Client: A lone arginine sits on a helix at this site, among largely nonpolar neighbours. The target is an integrase DNA-binding domain-containing protein from Burkholderiales, and the binder is a nanobody.

Target sequence: MYVAVSPAGALSFRYDYRMSGRRETLVIGRYDPDIGAKRGRNPDDLDYGMSLSLTEARLLLARAWRLVEHGESPRATVAANAS

Starting nanobody: QVQLVESGGGLVQPGGSLRLSCAASGFTSDDILMAWFRQAPGKEREGVSWLIVALGLTTYVDSVKDRFTISRHNANNTVYLQMNMLKPEDTAIYYCAAIDLRDYPGDIRKADYWGQGTQVTVSS

The predicted pose of the binder on its target:
């Protein structure tokens, strides 16, 4: 898990993992300083790829890690939950 | 008042090691990005490695990955950069920088707090 900096300077939380012998990368989301200054959101409304506070990024990183630990791809789960 | 003080620079042979330290004081939260930058003669200052204190997340640019390790001492927000397998290309002034992420300026190069720098020279 790491923090990438885009060419525009945005902070992006990322998770690299192996699934069935293949490397996968999940973009957890982007850091937004304004979210953490206002109020927390319902964790059930968070999804990968959103603008996130640090607290929210920690929650989604932990969620993705648990899926991988149980042999489930977080990327496949995001696609299944898109509707 | 936030202050950053680097130390640990010096002259080393190619393949050698150095450990840089950045003593940070005056921070009131863990919502901090601590970073190492370097500036070689005639070049722009570039990011080398950084970490987010609250998350314990670390990042390295490709040119130093697997050779450099950023770490933090819990009590003092002292940040270290362990530099192994040093190359002449690593010769630069190394700067410690910090950003209060609650007021992130949109680019890590626009950090609010900078140390005065420590010289690292890799030469025979």

Consultant: That arginine is the target's R58, numbering sequentially along each chain. The site also includes strands carrying V3, V5, L11, F13 and Y31. Every structure and outcome here is computed, and none rests on a binding measurement. Each mutant is built on the incumbent, the best design so far, and compared with it. Changes are always to the nanobody.

Client: I108 in CDR3 rests against target V5. Is the I108V mutant worse at binding than the starting design?

Consultant: Yes, it is predicted to be far worse, and no reliable pose emerges. Valine is a carbon shorter and may fill the space less well, but that is only a guess.

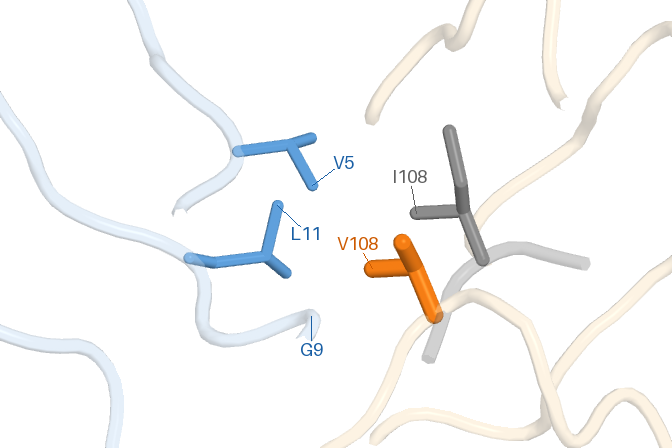
I108V near target V5, G9 and L11, with the old side chain gray, the new one orange and target residues blue. In every panel, a dashed line is a polar contact in that particular model; some don't hold up in repeat predictions, and the text doesn't count them.

Client: Pair I108V with D107N, where the aspartate only grazes target G9. Does that do anything to binding?

Consultant: Yes, it weakens predicted binding, though less severely. Removing the charge may soften the loss, but the pose is again too uncertain to interpret.

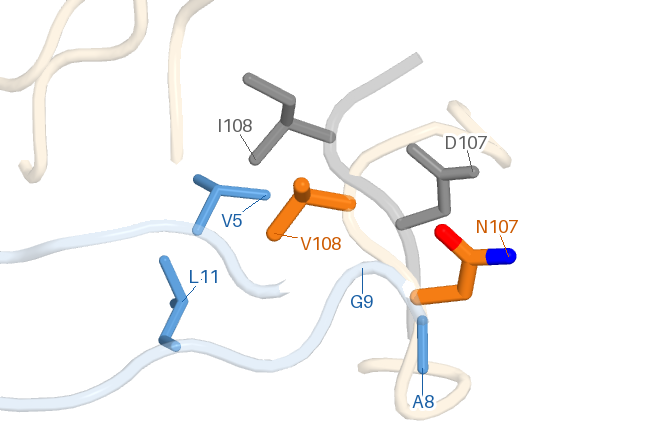
I108V and D107N near target V5, A8, G9 and L11.

Client: T59 in CDR2 touches target V3 and hydrogen-bonds to its backbone. Do T59S, D107N and I108V together compromise recognition?

Consultant: No, predicted recognition improves, and this becomes the incumbent. S59 keeps the threonine's contacts, and N107 brushes target A8 and G9. V108 nestles against target V5, G9 and L11, with a backbone hydrogen bond to G9. Nanobody T58 now pairs backbone to backbone with target V3, while nanobody W50 loses its bond there. Only T59S separates this from the previous mutant, so shedding that methyl may let the binder settle differently, at least alongside the other two changes.

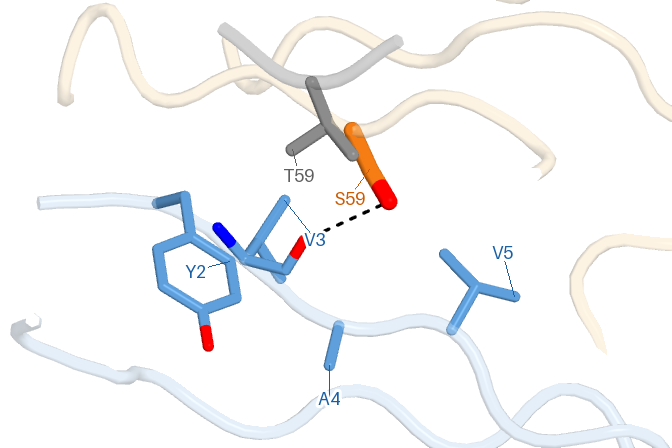
T59S beside target Y2, V3, A4 and V5.

Client: With S59 bonded to target V3 and N107 skimming target A8 and G9, is the S59W, N107R mutant worse than the incumbent?

Consultant: Yes, far worse in the prediction, with no dependable pose. Tryptophan removes the hydroxyl and could crowd the strand, though the arginine may share the blame.

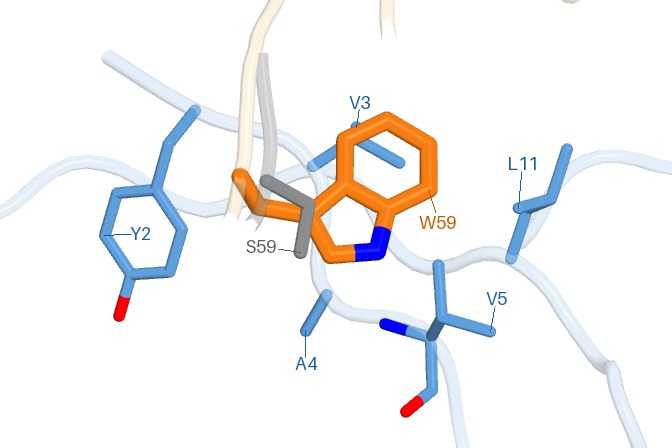
S59W, with the mutant laid onto the earlier pose, near target V3, V5 and L11.

Client: D103 in CDR3 makes no steady contact with the target. Does D103R do anything at all?

Consultant: Yes, it greatly weakens predicted binding and leaves no trustworthy pose. The contacts offer no explanation.

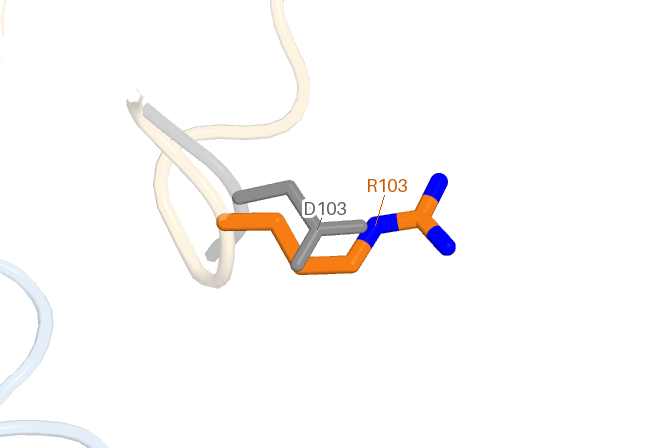
D103R, with no target residue close enough to draw.

Client: In CDR2, I52 lies against target V3, and L57 against target M1, Y2, V3 and F13. V108 sits among target V5, G9 and L11. Do I52Q, L57I and V108I compromise recognition?

Consultant: Yes, severely, according to the prediction, and the pose is unresolved. A polar glutamine may suit that greasy patch poorly, and either isoleucine could fit awkwardly, but the effects cannot be separated.

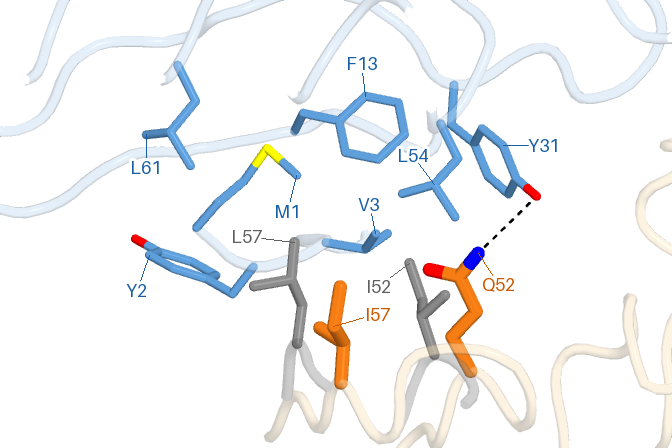
L57I and I52Q near target M1, Y2, V3 and F13.

Client: D31 in CDR1 contacts target L54, and R109 in CDR3 just reaches target P7. Is the D31E, R109Y mutant worse?

Consultant: No, it is predicted to be better, and both changes carry forward. E31 still meets target L54. Y109 spreads over target V5, P7, A8 and G9 and hydrogen-bonds to the backbone of S6. A ring with a polar tip plausibly suits those small residues and their exposed backbone, although E31 may contribute too.

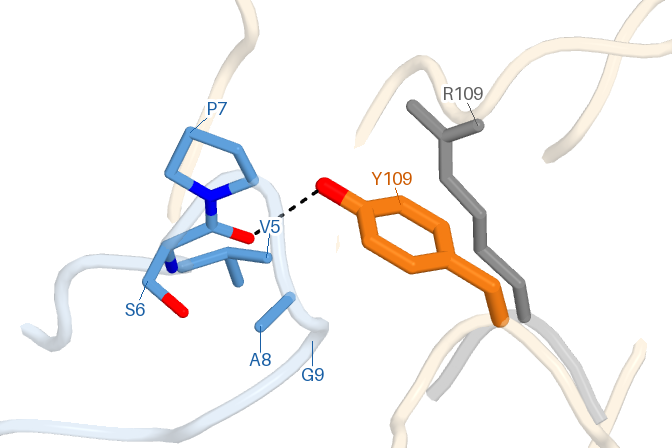
R109Y beside target V5, S6, P7, A8 and G9.

Client: D103 still has no steady partner on the target. Does D103R do anything on this incumbent?

Consultant: Yes, here it strengthens predicted binding, and it is kept. R103 makes no lasting contact either, so the interface does not explain the gain. The same change fared very badly before E31 and Y109 arrived, a warning that a result may not transfer between backgrounds.

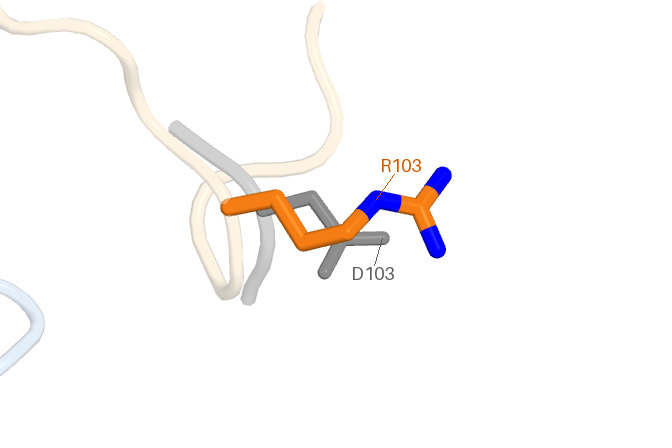
D103R, with no target residue within drawing distance.

Client: V108 touches target V5, G9 and L11 and bonds to the G9 backbone. Does V108N compromise recognition?

Consultant: Yes, predicted recognition is badly compromised. N108 loses that packing, and its backbone bonds to target A8 instead. Nanobody Y109 also loses its bond to target S6 and its contact with A8. A polar amide probably sits poorly between valine and leucine, displacing the loop.

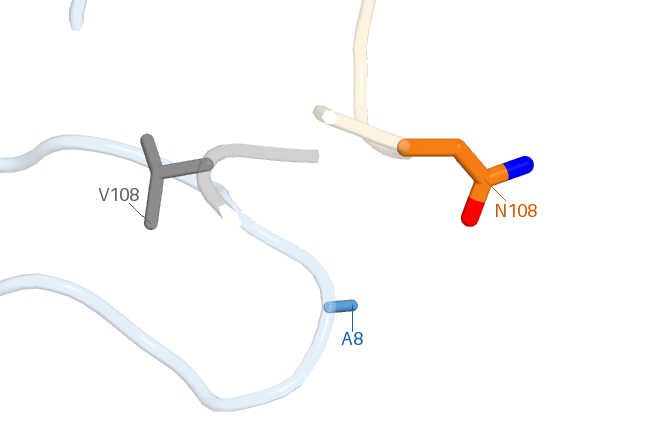
V108N near target A8, with the old binder laid onto the new pose.

Client: L33 in CDR1 now makes only glancing contact with target L11. Is L33F worse than the incumbent?

Consultant: Yes, it is predicted to be worse. The ring does reach target V5 and L11, while nanobody W50 regains its bond to target V3 and nanobody L55 meets target L54. But the backbone bonds from T58 to target V3 and from Y109 to target S6 vanish. The extra bulk seems to shift the binder, costing more than it adds.

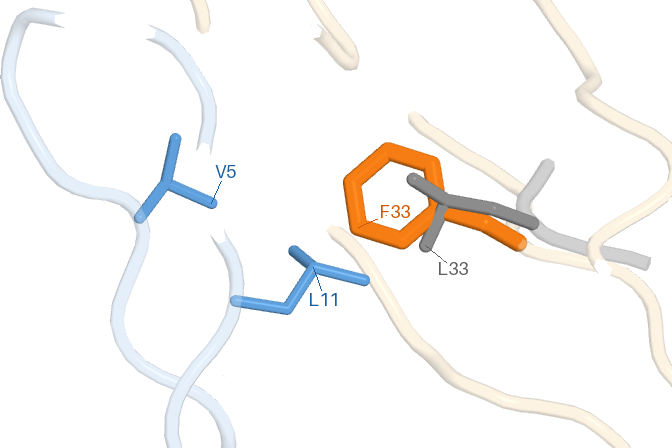
L33F near target V5 and L11.

Client: G106 in CDR3 hovers by target A8, G9 and A10, scarcely touching. Does G106L do anything to binding?

Consultant: Yes, it strengthens predicted binding and joins the incumbent. L106 lies against target L11, Y31 and P33. Nanobody Y104 gives up target L11, Y31 and its bond to G9, and gains D34. Leucine appears to take over a hydrophobic patch that glycine, lacking a side chain, could not fill.

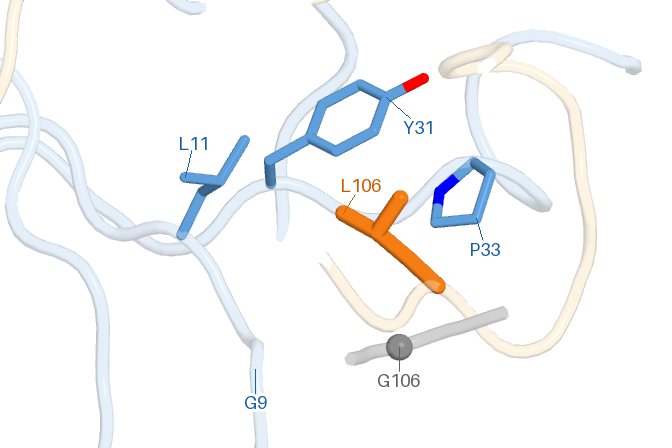
G106L among target G9, L11, Y31 and P33.

Client: L106 covers that patch, while Y109 contacts target V5, P7 and G9 and bonds to S6. Do L106G and Y109F compromise recognition?

Consultant: Yes, the prediction is worse. G106 barely reaches the target, and Y104 returns to its former contacts. F109 lies on target V5, A8 and G9 but has no bond to S6. Undoing the helpful leucine could explain the decline, so the worth of the tyrosine hydroxyl stays uncertain.

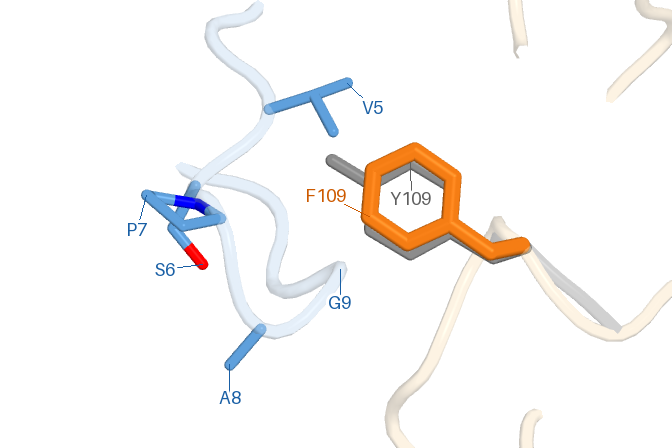
Y109F beside target V5, S6, P7, A8 and G9.

Client: L57 sits against target M1, Y2, V3 and F13, and V108 against target V5, G9 and L11. Is the L57F, V108P mutant worse?

Consultant: Yes, predicted binding is far worse. F57 keeps the leucine's partners and adds target L61. P108 retains target V5 and G9 but loses L11 and the backbone bond, which proline has no amide hydrogen to donate. Nanobody Y104 also leaves target P33, while Y109 gains packing on target S6. Either change could be responsible.

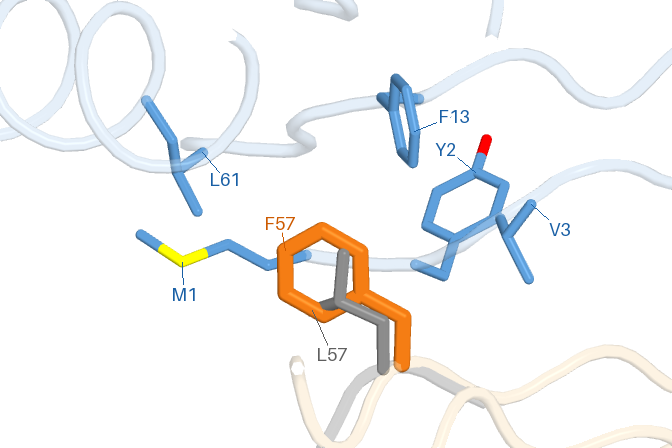
L57F among target M1, Y2, V3, F13 and L61.

Client: Does L57F alone, replacing that same leucine, do anything to binding?

Consultant: Yes, it sharply weakens predicted binding even without the proline. F57 gains target L61 and loses Y2, and nanobody L55 picks up target L54. That exchange hardly explains so large a drop; perhaps a flat, rigid ring fits this spot less well than leucine.

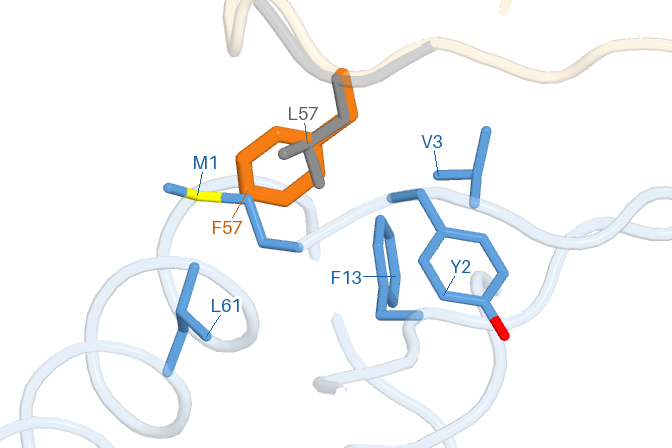
L57F as a single change, near target M1, Y2, V3, F13 and L61.

Client: Nanobody A54 in CDR2 hydrogen-bonds through its backbone to target R58. L101 in CDR3 does likewise to target Y31, and touches Y31 and L54. Do A54V and L101Y compromise recognition?

Consultant: Yes, heavily in the prediction, with no credible pose. Both add bulk where the backbone approaches the target closely, so crowding is plausible at either position.

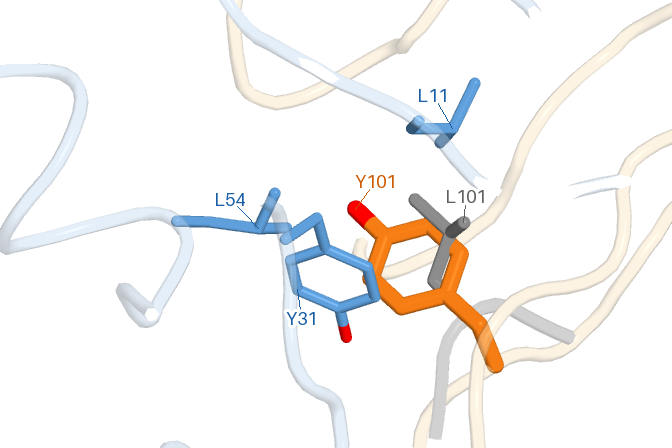
L101Y, with the mutant laid onto the earlier pose, near target L11, Y31 and L54.

Client: Y104 rests on target P33 and D34, and V108 on target V5, G9 and L11. Is the Y104N, V108S mutant worse?

Consultant: Yes, it is expected to bind far worse, and no convincing pose appears. Both changes trade packing surface for smaller polar groups. That echoes V108N, though the serine is not isolated here.

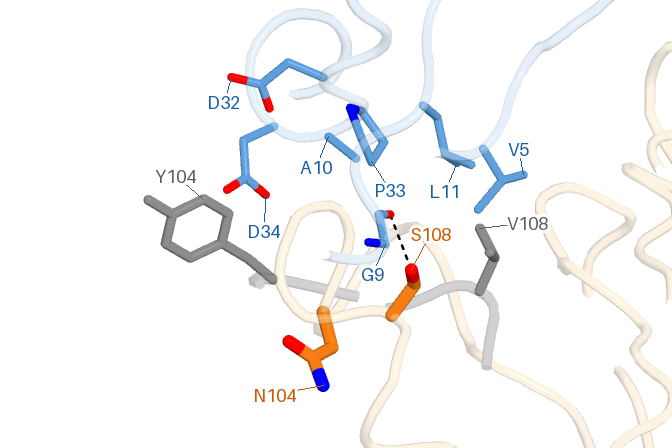
V108S and Y104N near target V5, G9, L11, P33 and D34.

Client: In CDR2, W50 leans on target V5, L57 on target M1, Y2, V3 and F13, and S59 bonds to target V3. Do W50Y, L57M and S59T do anything?

Consultant: Yes, they greatly weaken predicted binding. Y50 and T59 keep their predecessors' contacts, M57 trades target M1 for L61, and nanobody L101 loses target L54. These modest shifts do not account well for the loss. Restoring the threonine may undo the earlier gain, but no single change can be blamed.

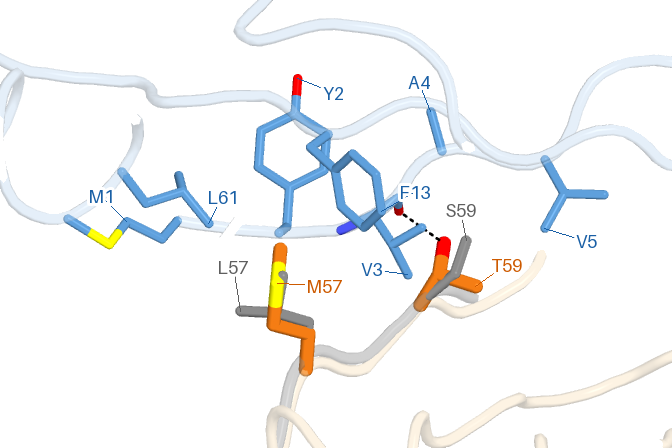
L57M and S59T near target M1, Y2, V3, F13 and L61.

Client: L55 in CDR2 contacts target F13 and R58, with L57 and S59 placed as before by target V3. Do L55G, L57Y and S59N compromise recognition?

Consultant: Yes, predicted recognition is far poorer. G55 hardly reaches target R58. Y57 leaves target Y2, V3 and F13 for L54 and R58, hydrogen-bonding to the arginine, while N59 keeps its bond to target V3 and adds V5. Nanobody A54 loses its bond to R58, and E31 and L101 both lose target L54. The new contacts apparently cannot repay the lost hydrophobic packing.

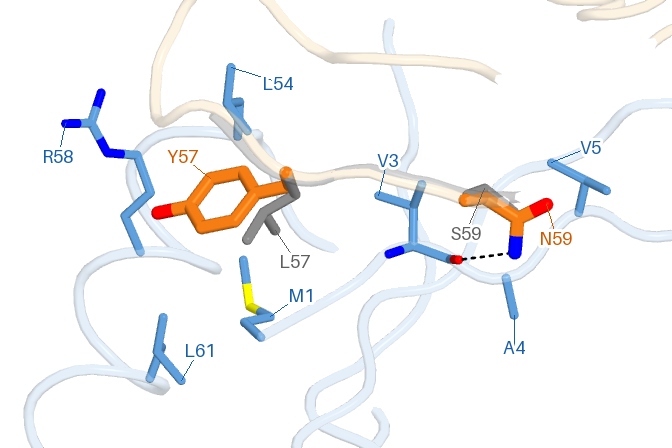
L57Y and S59N near target M1, V3, V5, L54 and R58.

Client: N107 only brushes target A8 and G9. Is N107D worse than the incumbent?

Consultant: No, they are predicted to be comparable, and the incumbent stays. D107 makes the same slight contacts, suggesting that this peripheral position now tolerates either amide or acid.

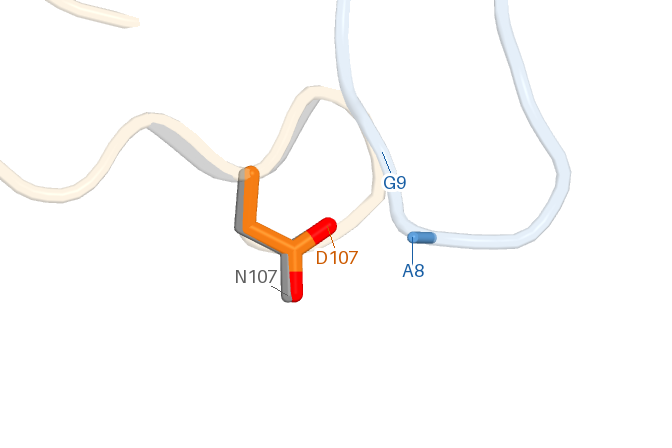
N107D beside target A8 and G9.

Client: Which design comes out best overall?

Consultant: The one carrying D31E, T59S, D103R, G106L, D107N, I108V and R109Y. It is predicted to bind far better than the start, with a confidently modelled interface.

Final nanobody: QVQLVESGGGLVQPGGSLRLSCAASGFTSDEILMAWFRQAPGKEREGVSWLIVALGLTSYVDSVKDRFTISRHNANNTVYLQMNMLKPEDTAIYYCAAIDLRRYPLNVYKADYWGQGTQVTVSS

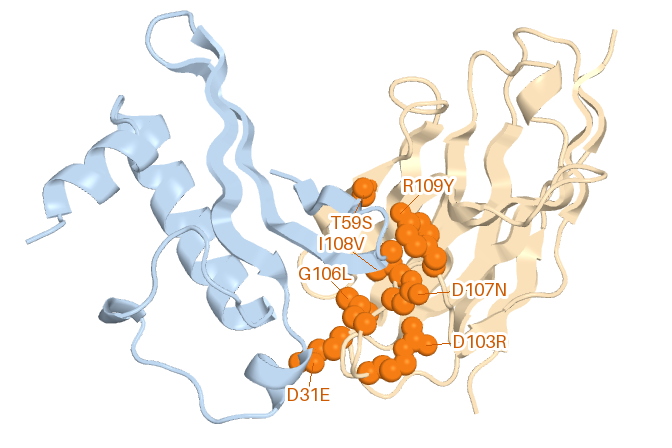
The whole final complex, with the target pale blue, the binder pale orange and side chains that differ from the start as orange spheres.

Client: So what does this target want from a binder?

Consultant: The predictions favor close-fitting nonpolar side chains supported by hydrogen bonds to the target's backbone. In CDR2, that means T58 and a small serine at 59 along target V3, with leucine at 57 against target M1, Y2, V3 and F13. W50, I52, A54 and L55 complete the surface from target V5 to R58, though they are changed only in combinations.

In CDR3, they favor leucine at 106 over target L11, Y31 and P33, with L101 and Y104 flanking it. At 108 they favor a compact hydrophobe whose backbone can bond to target G9; valine serves, but here only once S59 is present. At 109 they favor an aromatic ring along target V5 to G9, with tyrosine also bonding to S6. Position 107 accepts asparagine or aspartate, and the benefit of R103 depends on background and remains unexplained.

They argue against phenylalanine at nanobody positions 33 and 57 and a polar side chain at 108. Above all, avoid adding contacts that displace the packing and backbone bonds already in place.